Student: The target is flavodoxin from Megasphaera elsdenii, a small electron carrier that uses a flavin cofactor.

Its sequence is: MVEIVYWSGTGNTEAMANEIEAAVKAAGADVESVRFEDTNVDDVASKDVILLGCPAMGSEELEDSVVEPFFTDLAPKLKGKKVGLFGSYGWGSGEWMDAWKQRTEDTGATVIGTAIVNEMPDNAPECKELGEAAAKA

The starting minibinder, 67 residues long, is: QPSEEEMKEAWRRVDRLAERHPELKLIENGSAPEVIGLLREIVAAGEDVPEARAAIAVFERFERAKQ

Structure prediction before any mutation:
Amino acid sequence: MVEIVYWSGTGNTEAMANEIEAAVKAAGADVESVRFEDTNVDDVASKDVILLGCPAMGSEELEDSVVEPFFTDLAPKLKGKKVGLFGSYGWGSGEWMDAWKQRTEDTGATVIGTAIVNEMPDNAPECKELGEAAAKA
Amino acid sequence: QPSEEEMKEAWRRVDRLAERHPELKLIENGSAPEVIGLLREIVAAGEDVPEARAAIAVFERFERAKQ
Repeated sequence: MVEIVYWSGTGNTEAMANEIEAAVKAAGADVESVRFEDTNVDDVASKDVILLGCPAMGSEELEDSVVEPFFTDLAPKLKGKKVGLFGSYGWGSGEWMDAWKQRTEDTGATVIGTAIVNEMPDNAPECKELGEAAAKA
Repeated sequence: QPSEEEMKEAWRRVDRLAERHPELKLIENGSAPEVIGLLREIVAAGEDVPEARAAIAVFERFERAKQ
């Protein structure tokens, strides 16, 4: 079972989550997609393959009301897990994702891939690739 | 197009405005047309006008440069 957990304020990262979910299904794996607000750390930590989605906020940071606290509590439980990361940005060079990847690796998780898209994902090969990687993980 | 420092300052203005205008907390970095719209509503309400207008000016330049 692949677990997709995401935050999206204006819809770009939600569109990415939908594309990734479709790719996992097309690859023949079970998948569930939920918002961070609609799940909890223990449920997410119970999964073997976890895909986390958060857009770049402001000057390339994680969303700080929901995602940052959730990830802080999740991080100690990620050792040995397979984790993918995704999100949309409109400005910057992807620095929030680079930092998030490093934080995730520091937990002892294996980062199986990342997917970033500039603005709306109307051509999202990275989302397809991440979904396929998660299905095989 | 706006410089890196101009964009960072514009986003810092949005972060400060979000303390009093919580609808701004939902805005993703990739949603500049949406942030412009919300900032224009703040200006129309007569609140925080100089700060909101300064941010609008930068985001509008960013959007124009993408063409």

Where do they meet?

Tutor: Mostly at the target's loops around Thr10, Met57 and Trp91. All structures and outcomes here come from computation, not measurement. A binder loop places Glu28 against target residues Ser8 to Gly11, and Asn29 against target Ala56, Met57 and Trp91. The binder's first and fourth helices also touch that tryptophan.

Student: We'll call the best design so far the template. My colleague thinks the candidate E28Y+G30Y binds more poorly than it. Is that true?

Tutor: Yes, binding is predicted to be weaker. Binder Glu28 originally hydrogen-bonds to target Ser8 and the backbone from Gly9 to Gly11, while binder Gly30 grazes target Asn12 and Tyr89. With both tyrosines, no reliable bound arrangement emerges. Lost bonds and crowding could each contribute.

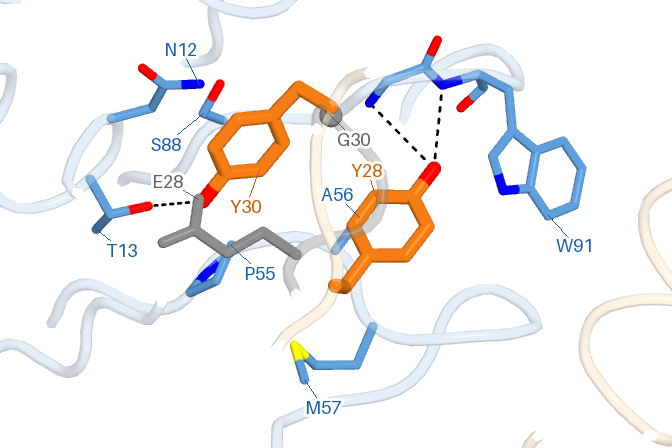
E28Y+G30Y near target Asn12, Pro55 and Trp91, with old side chains in gray, new ones in orange and target residues in blue. In every panel, a dashed line is a polar contact in that particular model; the text counts only contacts that most of the models share.

Student: How does S31A alter the way the binder recognises the target?

Tutor: Predicted recognition is about the same. In the binder's loop, Ser31 hydrogen-bonds to target Thr10, which alanine only brushes. Binder Glu28 also loses its bonds to target Ser8 and Gly11, while binder Lys8 gains one to target Ser59. The hydroxyl seems dispensable, but the template stays.

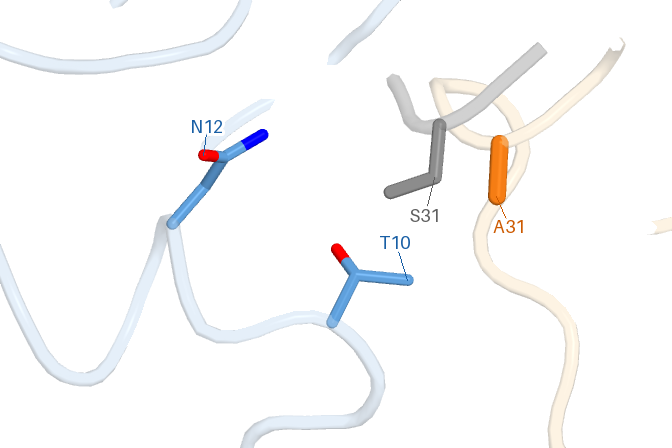
S31A beside target Thr10 and Asn12.

Student: Should L17I+K25R+S31A be considered a gain-of-binding candidate?

Tutor: No, it is modelled as neutral. Arg25, in the binder's second helix, forms a salt bridge with target Asp64, where lysine only skimmed target Trp7 and Met57. Binder Ala31 again gives up the bond to target Thr10, and position 17 has no lasting contact. A new salt bridge need not improve the whole design.

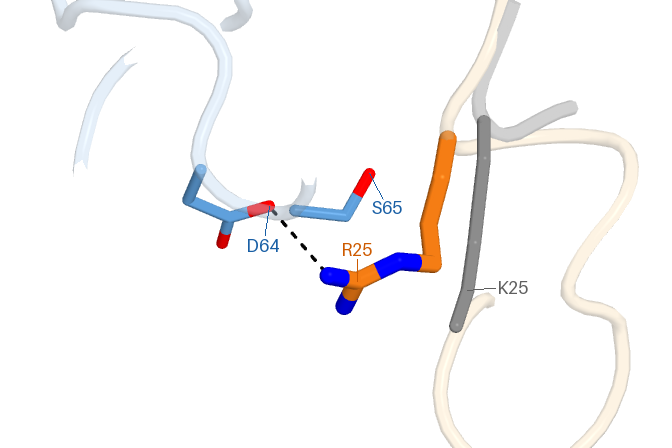
K25R with target Asp64 and Ser65.

Student: My colleague suspects G30Y alone weakens binding. Do you agree?

Tutor: Yes, so the prediction says. Binder Gly30 lies lightly against target Asn12, Tyr89, Gly90 and Glu119, and with tyrosine the binder cannot be placed with confidence. Perhaps the ring has no room, or the loop needs a backbone shape that glycine adopts more easily.

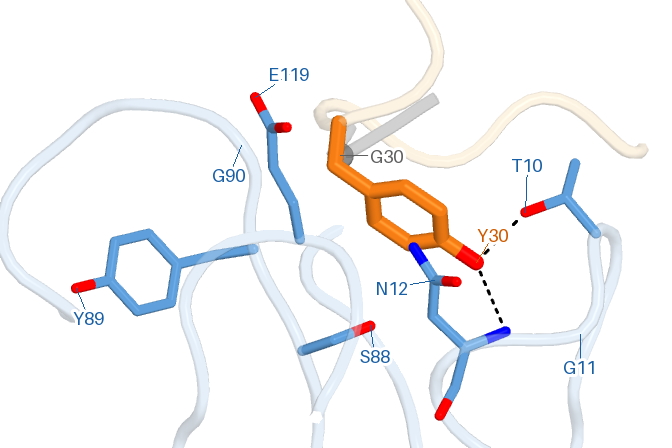
G30Y among target Asn12, Tyr89, Gly90 and Glu119.

Student: What does N29V do to recognition?

Tutor: It is essentially unchanged in the model. Valine cannot make binder Asn29's side-chain hydrogen bonds to the backbone of target Gly58, Gly90 and Trp91, but it nestles against those residues and keeps the backbone bond to target Ala56. Nonpolar packing may offset the missing bonds.

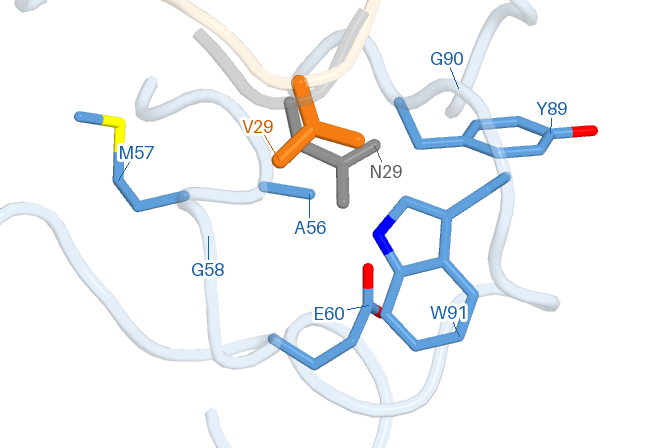
N29V with target Ala56, Met57, Gly58 and Trp91.

Student: Does F62A gain binding?

Tutor: No, it is predicted to lose binding. Phe62, in the binder's fourth helix, rests against target Trp91, and the alanine candidate has no dependable placement. A methyl group probably cannot cover that broad aromatic surface as a phenyl ring does.

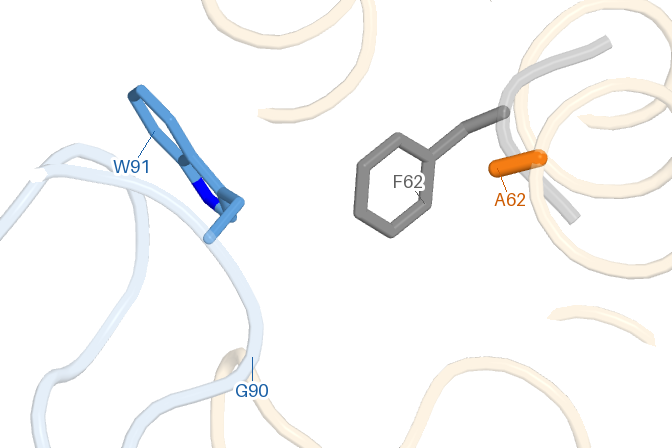
F62A next to target Gly90 and Trp91.

Student: Is I27F a poorer binder, as my colleague believes?

Tutor: No, computed binding is comparable. Binder Ile27 just grazes target Thr10 and Met57, and phenylalanine is similarly loose beside target Met57 and Gly58. Elsewhere, binder Lys8 gains a salt bridge to target Glu95 as binder Glu28 sheds some hydrogen bonds. The larger ring apparently finds little to grip.

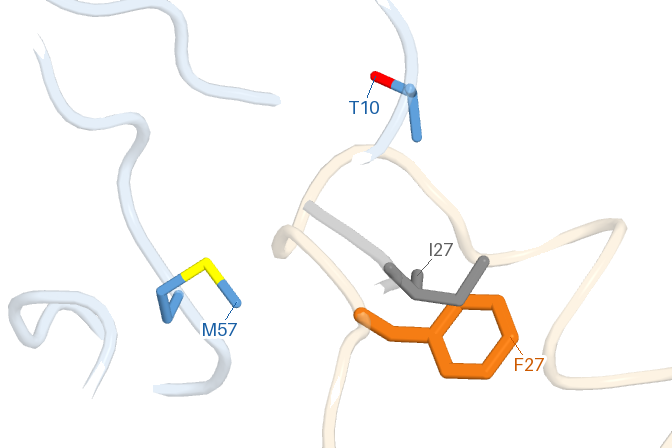
I27F near target Thr10 and Met57.

Student: How does recognition respond to E28N?

Tutor: It is predicted to worsen, with no convincing complex. Binder Glu28 offers a carboxylate to the backbone NH groups of the target's Thr10 loop, an arrangement well suited to an anion. Asparagine is polar but shorter and neutral, so charge, reach or both probably matter.

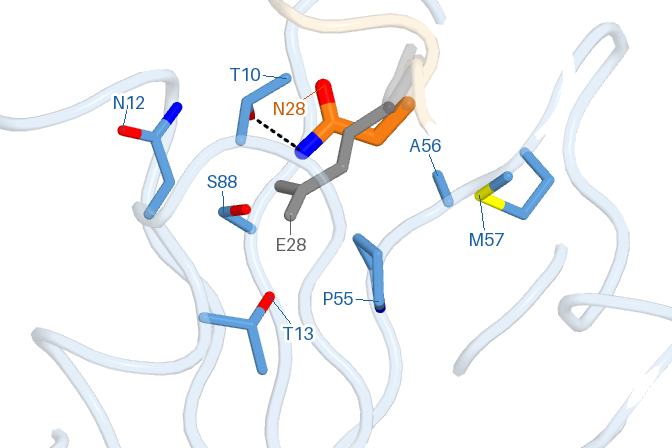
E28N with target Thr10, Asn12, Thr13 and Pro55.

Student: Would you count A32T as a gain in binding?

Tutor: Yes, a predicted gain, and it becomes the template. Neither residue at this position in the binder's third helix holds a contact with the target, but binder Glu28 adds a backbone hydrogen bond to target Thr10. Threonine may act indirectly by adjusting the neighbouring loop.

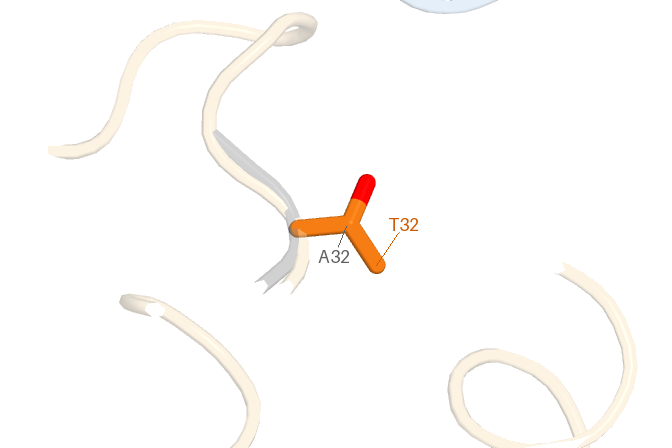
A32T, with no target residue close enough to draw.

Student: My colleague expects E4P+P33R+E34P to bind less well. What is your view?

Tutor: Predicted binding is comparable, so the template stands. Binder position 4 skims target Trp91 as either glutamate or proline, and positions 33 and 34 form no stable contacts. Binder Lys8 gains a bond to target Ser59, and binder Glu63 no longer sits near the like-charged target Glu119, without net benefit.

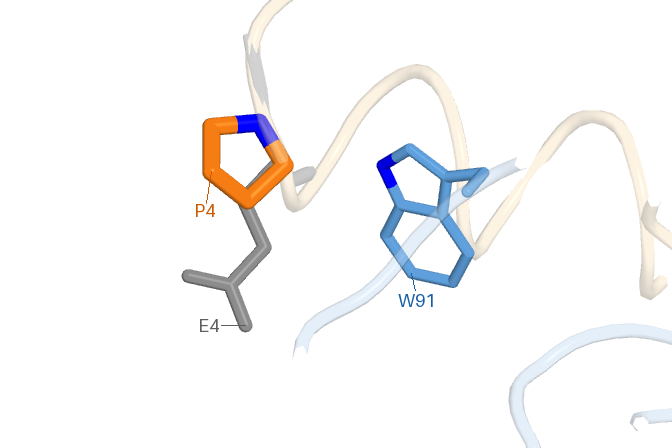
E4P beside target Trp91.

Student: How does K25R+S31A+P50E affect recognition?

Tutor: Recognition improves in the model, and all three changes are kept. Binder Arg25 only brushes target Trp7 and Met57 this time, binder Ala31 leans on target Thr10 without a hydrogen bond, and Glu50 lies off the interface. Binder Glu4 now meets target Trp91, while binder Asn29 trades bonds to target Gly90 and Trp91 for packing against Gly58. These contacts single out no change as the cause.

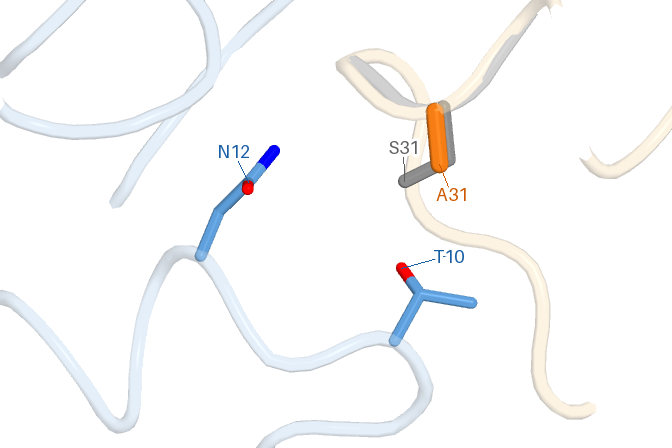
S31A with target Thr10 and Asn12.

Student: Is E28G+A31Y a gain-of-binding candidate?

Tutor: No, it shows a large predicted loss, and no trustworthy bound structure. Glycine removes the binder carboxylate that engaged the target from Ser8 to Gly11, and tyrosine puts a bulky ring where alanine fitted against target Thr10. Either could hurt.

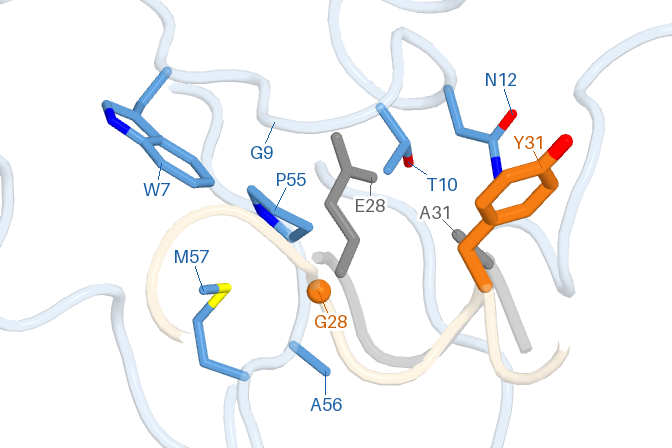
E28G+A31Y near target Gly9, Thr10, Asn12 and Pro55.

Student: Does W11V+E28Y bind more poorly, as my colleague supposes?

Tutor: Yes, it is computed to be weaker, and the binder shifts. Its Tyr28 hydrogen-bonds to target Asn12 and Ser88 and touches Pro55 and Tyr89, but glutamate's network with Ser8 to Gly11 is gone. In the binder's first helix, Val11 still reaches target Gly58 and Trp91, as tryptophan did. The new bonds seem a poor substitute, though the smaller valine may share the blame.

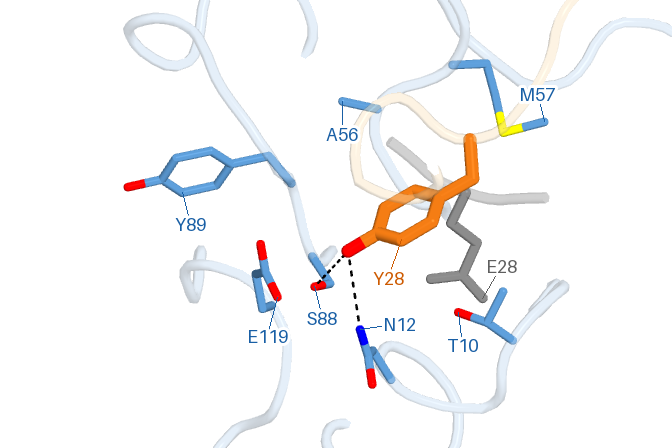
E28Y among target Asn12, Ser88 and Tyr89.

Student: What happens to recognition with V35L+E63L?

Tutor: It is predicted to improve, giving a new template. Binder Glu63, in the fourth helix, sat near target Glu119, so neutral leucine plausibly relieves repulsion without adding a contact. Binder position 35 has no persistent target contact either way, but might alter the binder's own packing. The effects cannot be separated.

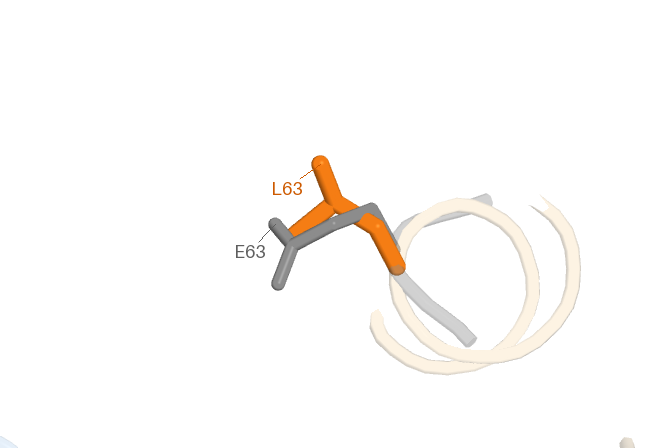
E63L, with no target residue within drawing range.

Student: Does L26E+N29P bring a gain?

Tutor: No, predicted binding falls sharply, and the binder's placement becomes uncertain. Proline lacks a backbone NH and restricts the loop, which could disrupt binder Asn29's backbone pairing with target Ala56, something valine preserved. Binder Glu26 also brings charge where leucine lightly met target Trp7, Gly9 and Thr10.

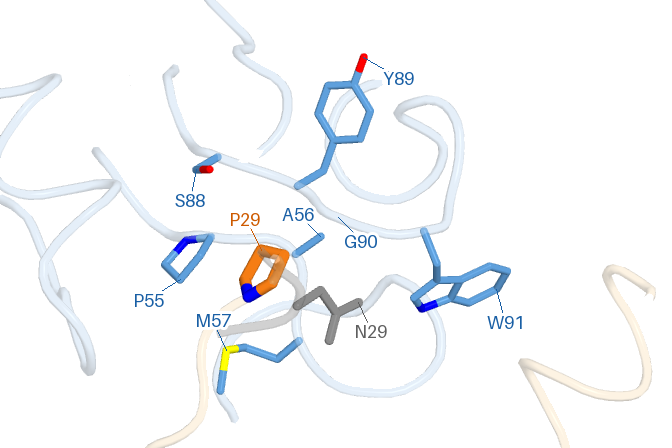
N29P with target Ala56, Met57 and Trp91.

Student: My colleague thinks L26G lowers binding. Is that so?

Tutor: Yes, the prediction agrees. Leu26, in the binder's second helix, has only glancing target contact, as does glycine. Yet binder Glu28 loses hydrogen bonds to target Ser8 and Thr10, even as binder Ile27 gains a backbone bond to target Gly58. Flexible glycine may loosen the helix that positions the loop.

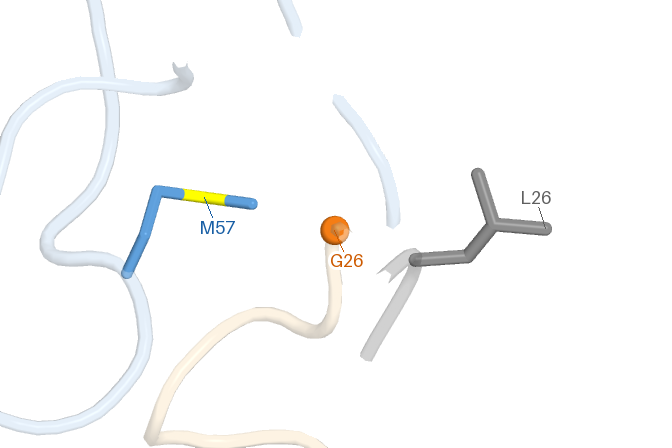
L26G near target Met57, with the old binder laid onto the new pose.

Student: How does P33R by itself alter recognition?

Tutor: Modelled recognition improves, and the change joins the template. Neither proline nor arginine engages the target steadily, but binder Glu28 now settles against target Ser8 and Asn12 and exchanges packing on Thr10 for a hydrogen bond. Replacing the third helix's proline may let the loop seat better. The earlier neutral result came with other changes and a different template.

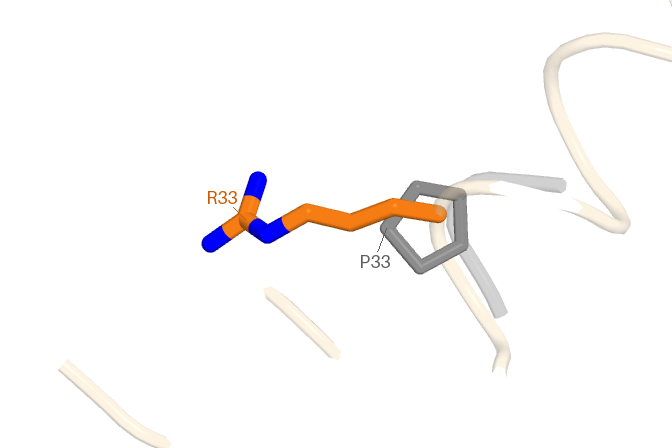
P33R, with no target residue near enough to show.

Student: Should R40E count as gaining binding?

Tutor: No, it probably loses binding, though this prediction is less certain. Position 40, in the binder's third helix, has no sustained target contact with either charge, so the contacts offer no explanation.

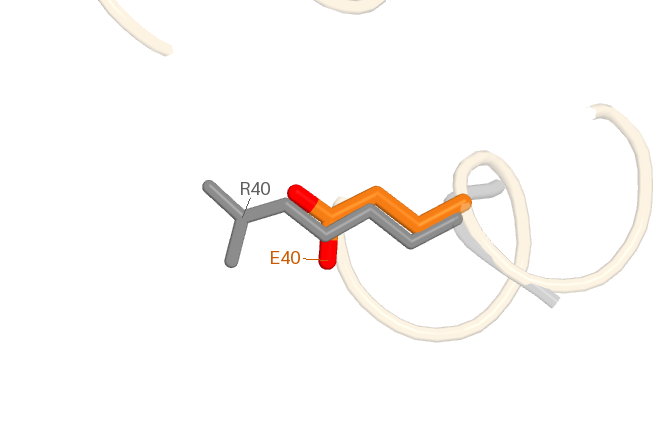
R40E, with no target residue close enough to appear.

Student: Is my colleague justified in expecting weaker binding from R25W+E28I?

Tutor: Yes, it is predicted to be far weaker, with no well-defined complex. Binder Glu28 was hydrogen-bonded to target Ser8, Thr10 and Thr13 and the backbone from Thr10 to Thr13. Isoleucine's side chain can make none of those bonds. That is the likely cause, though tryptophan replacing the lightly engaged binder Arg25 may contribute.

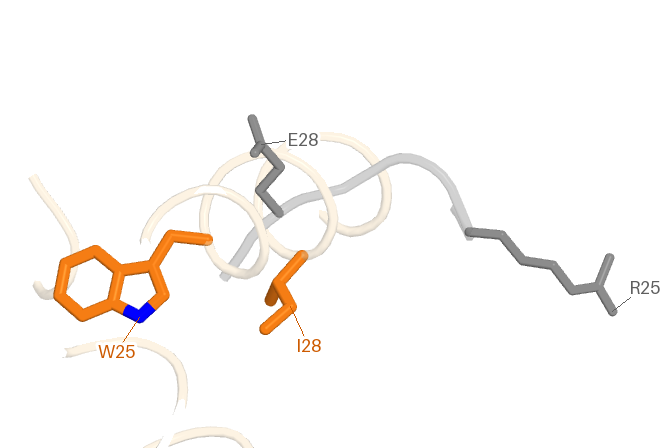
R25W+E28I, with the old binder laid onto the new pose and no target residue close enough to draw.

Student: Which design is best overall?

Tutor: The one carrying K25R+S31A+A32T+P33R+V35L+P50E+E63L. It is predicted to bind far better than the start, with a confidently modelled interface.

Its sequence is: QPSEEEMKEAWRRVDRLAERHPELRLIENGATRELIGLLREIVAAGEDVEEARAAIAVFERFLRAKQ

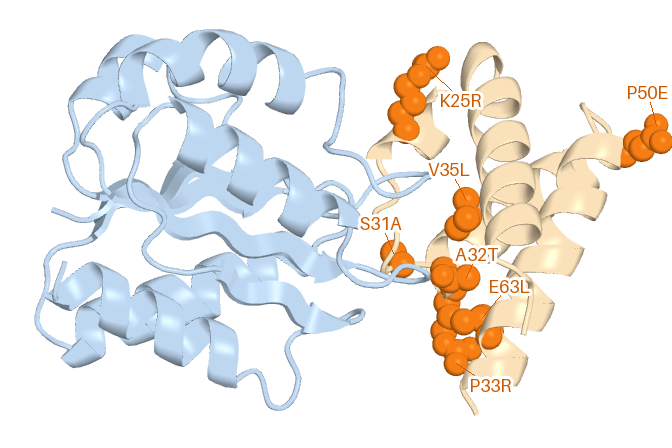
The whole final complex, with the target pale blue, the binder pale orange and side chains that differ from the start as orange spheres.

Student: So what does this target want from a binder?

Tutor: Above all, the predictions favor glutamate at binder position 28, accepting hydrogen bonds from the target's Ser8 to Thr13 stretch. Every candidate replacing it fares worse. They favor asparagine or valine at 29, preserving the backbone bond to target Ala56, glycine at 30, and a small alanine or serine at 31. Leucine at 26 seems to support this loop.

They also favor covering target Trp91 with an aromatic ring at binder position 62, alongside Met7, Trp11 and their neighbours in the first helix. Near target Glu119, the best design has a salt bridge from binder Lys66 and an uncharged residue at 63. Just beyond the binder's loop, Thr32 and Arg33 each help, apparently indirectly.

The predictions argue against a bulky ring at 30, glycine at 26 and trimming Phe62. Proline at 29, glutamate at 26 and tyrosine at 31 also look best avoided, although each appears only alongside another change.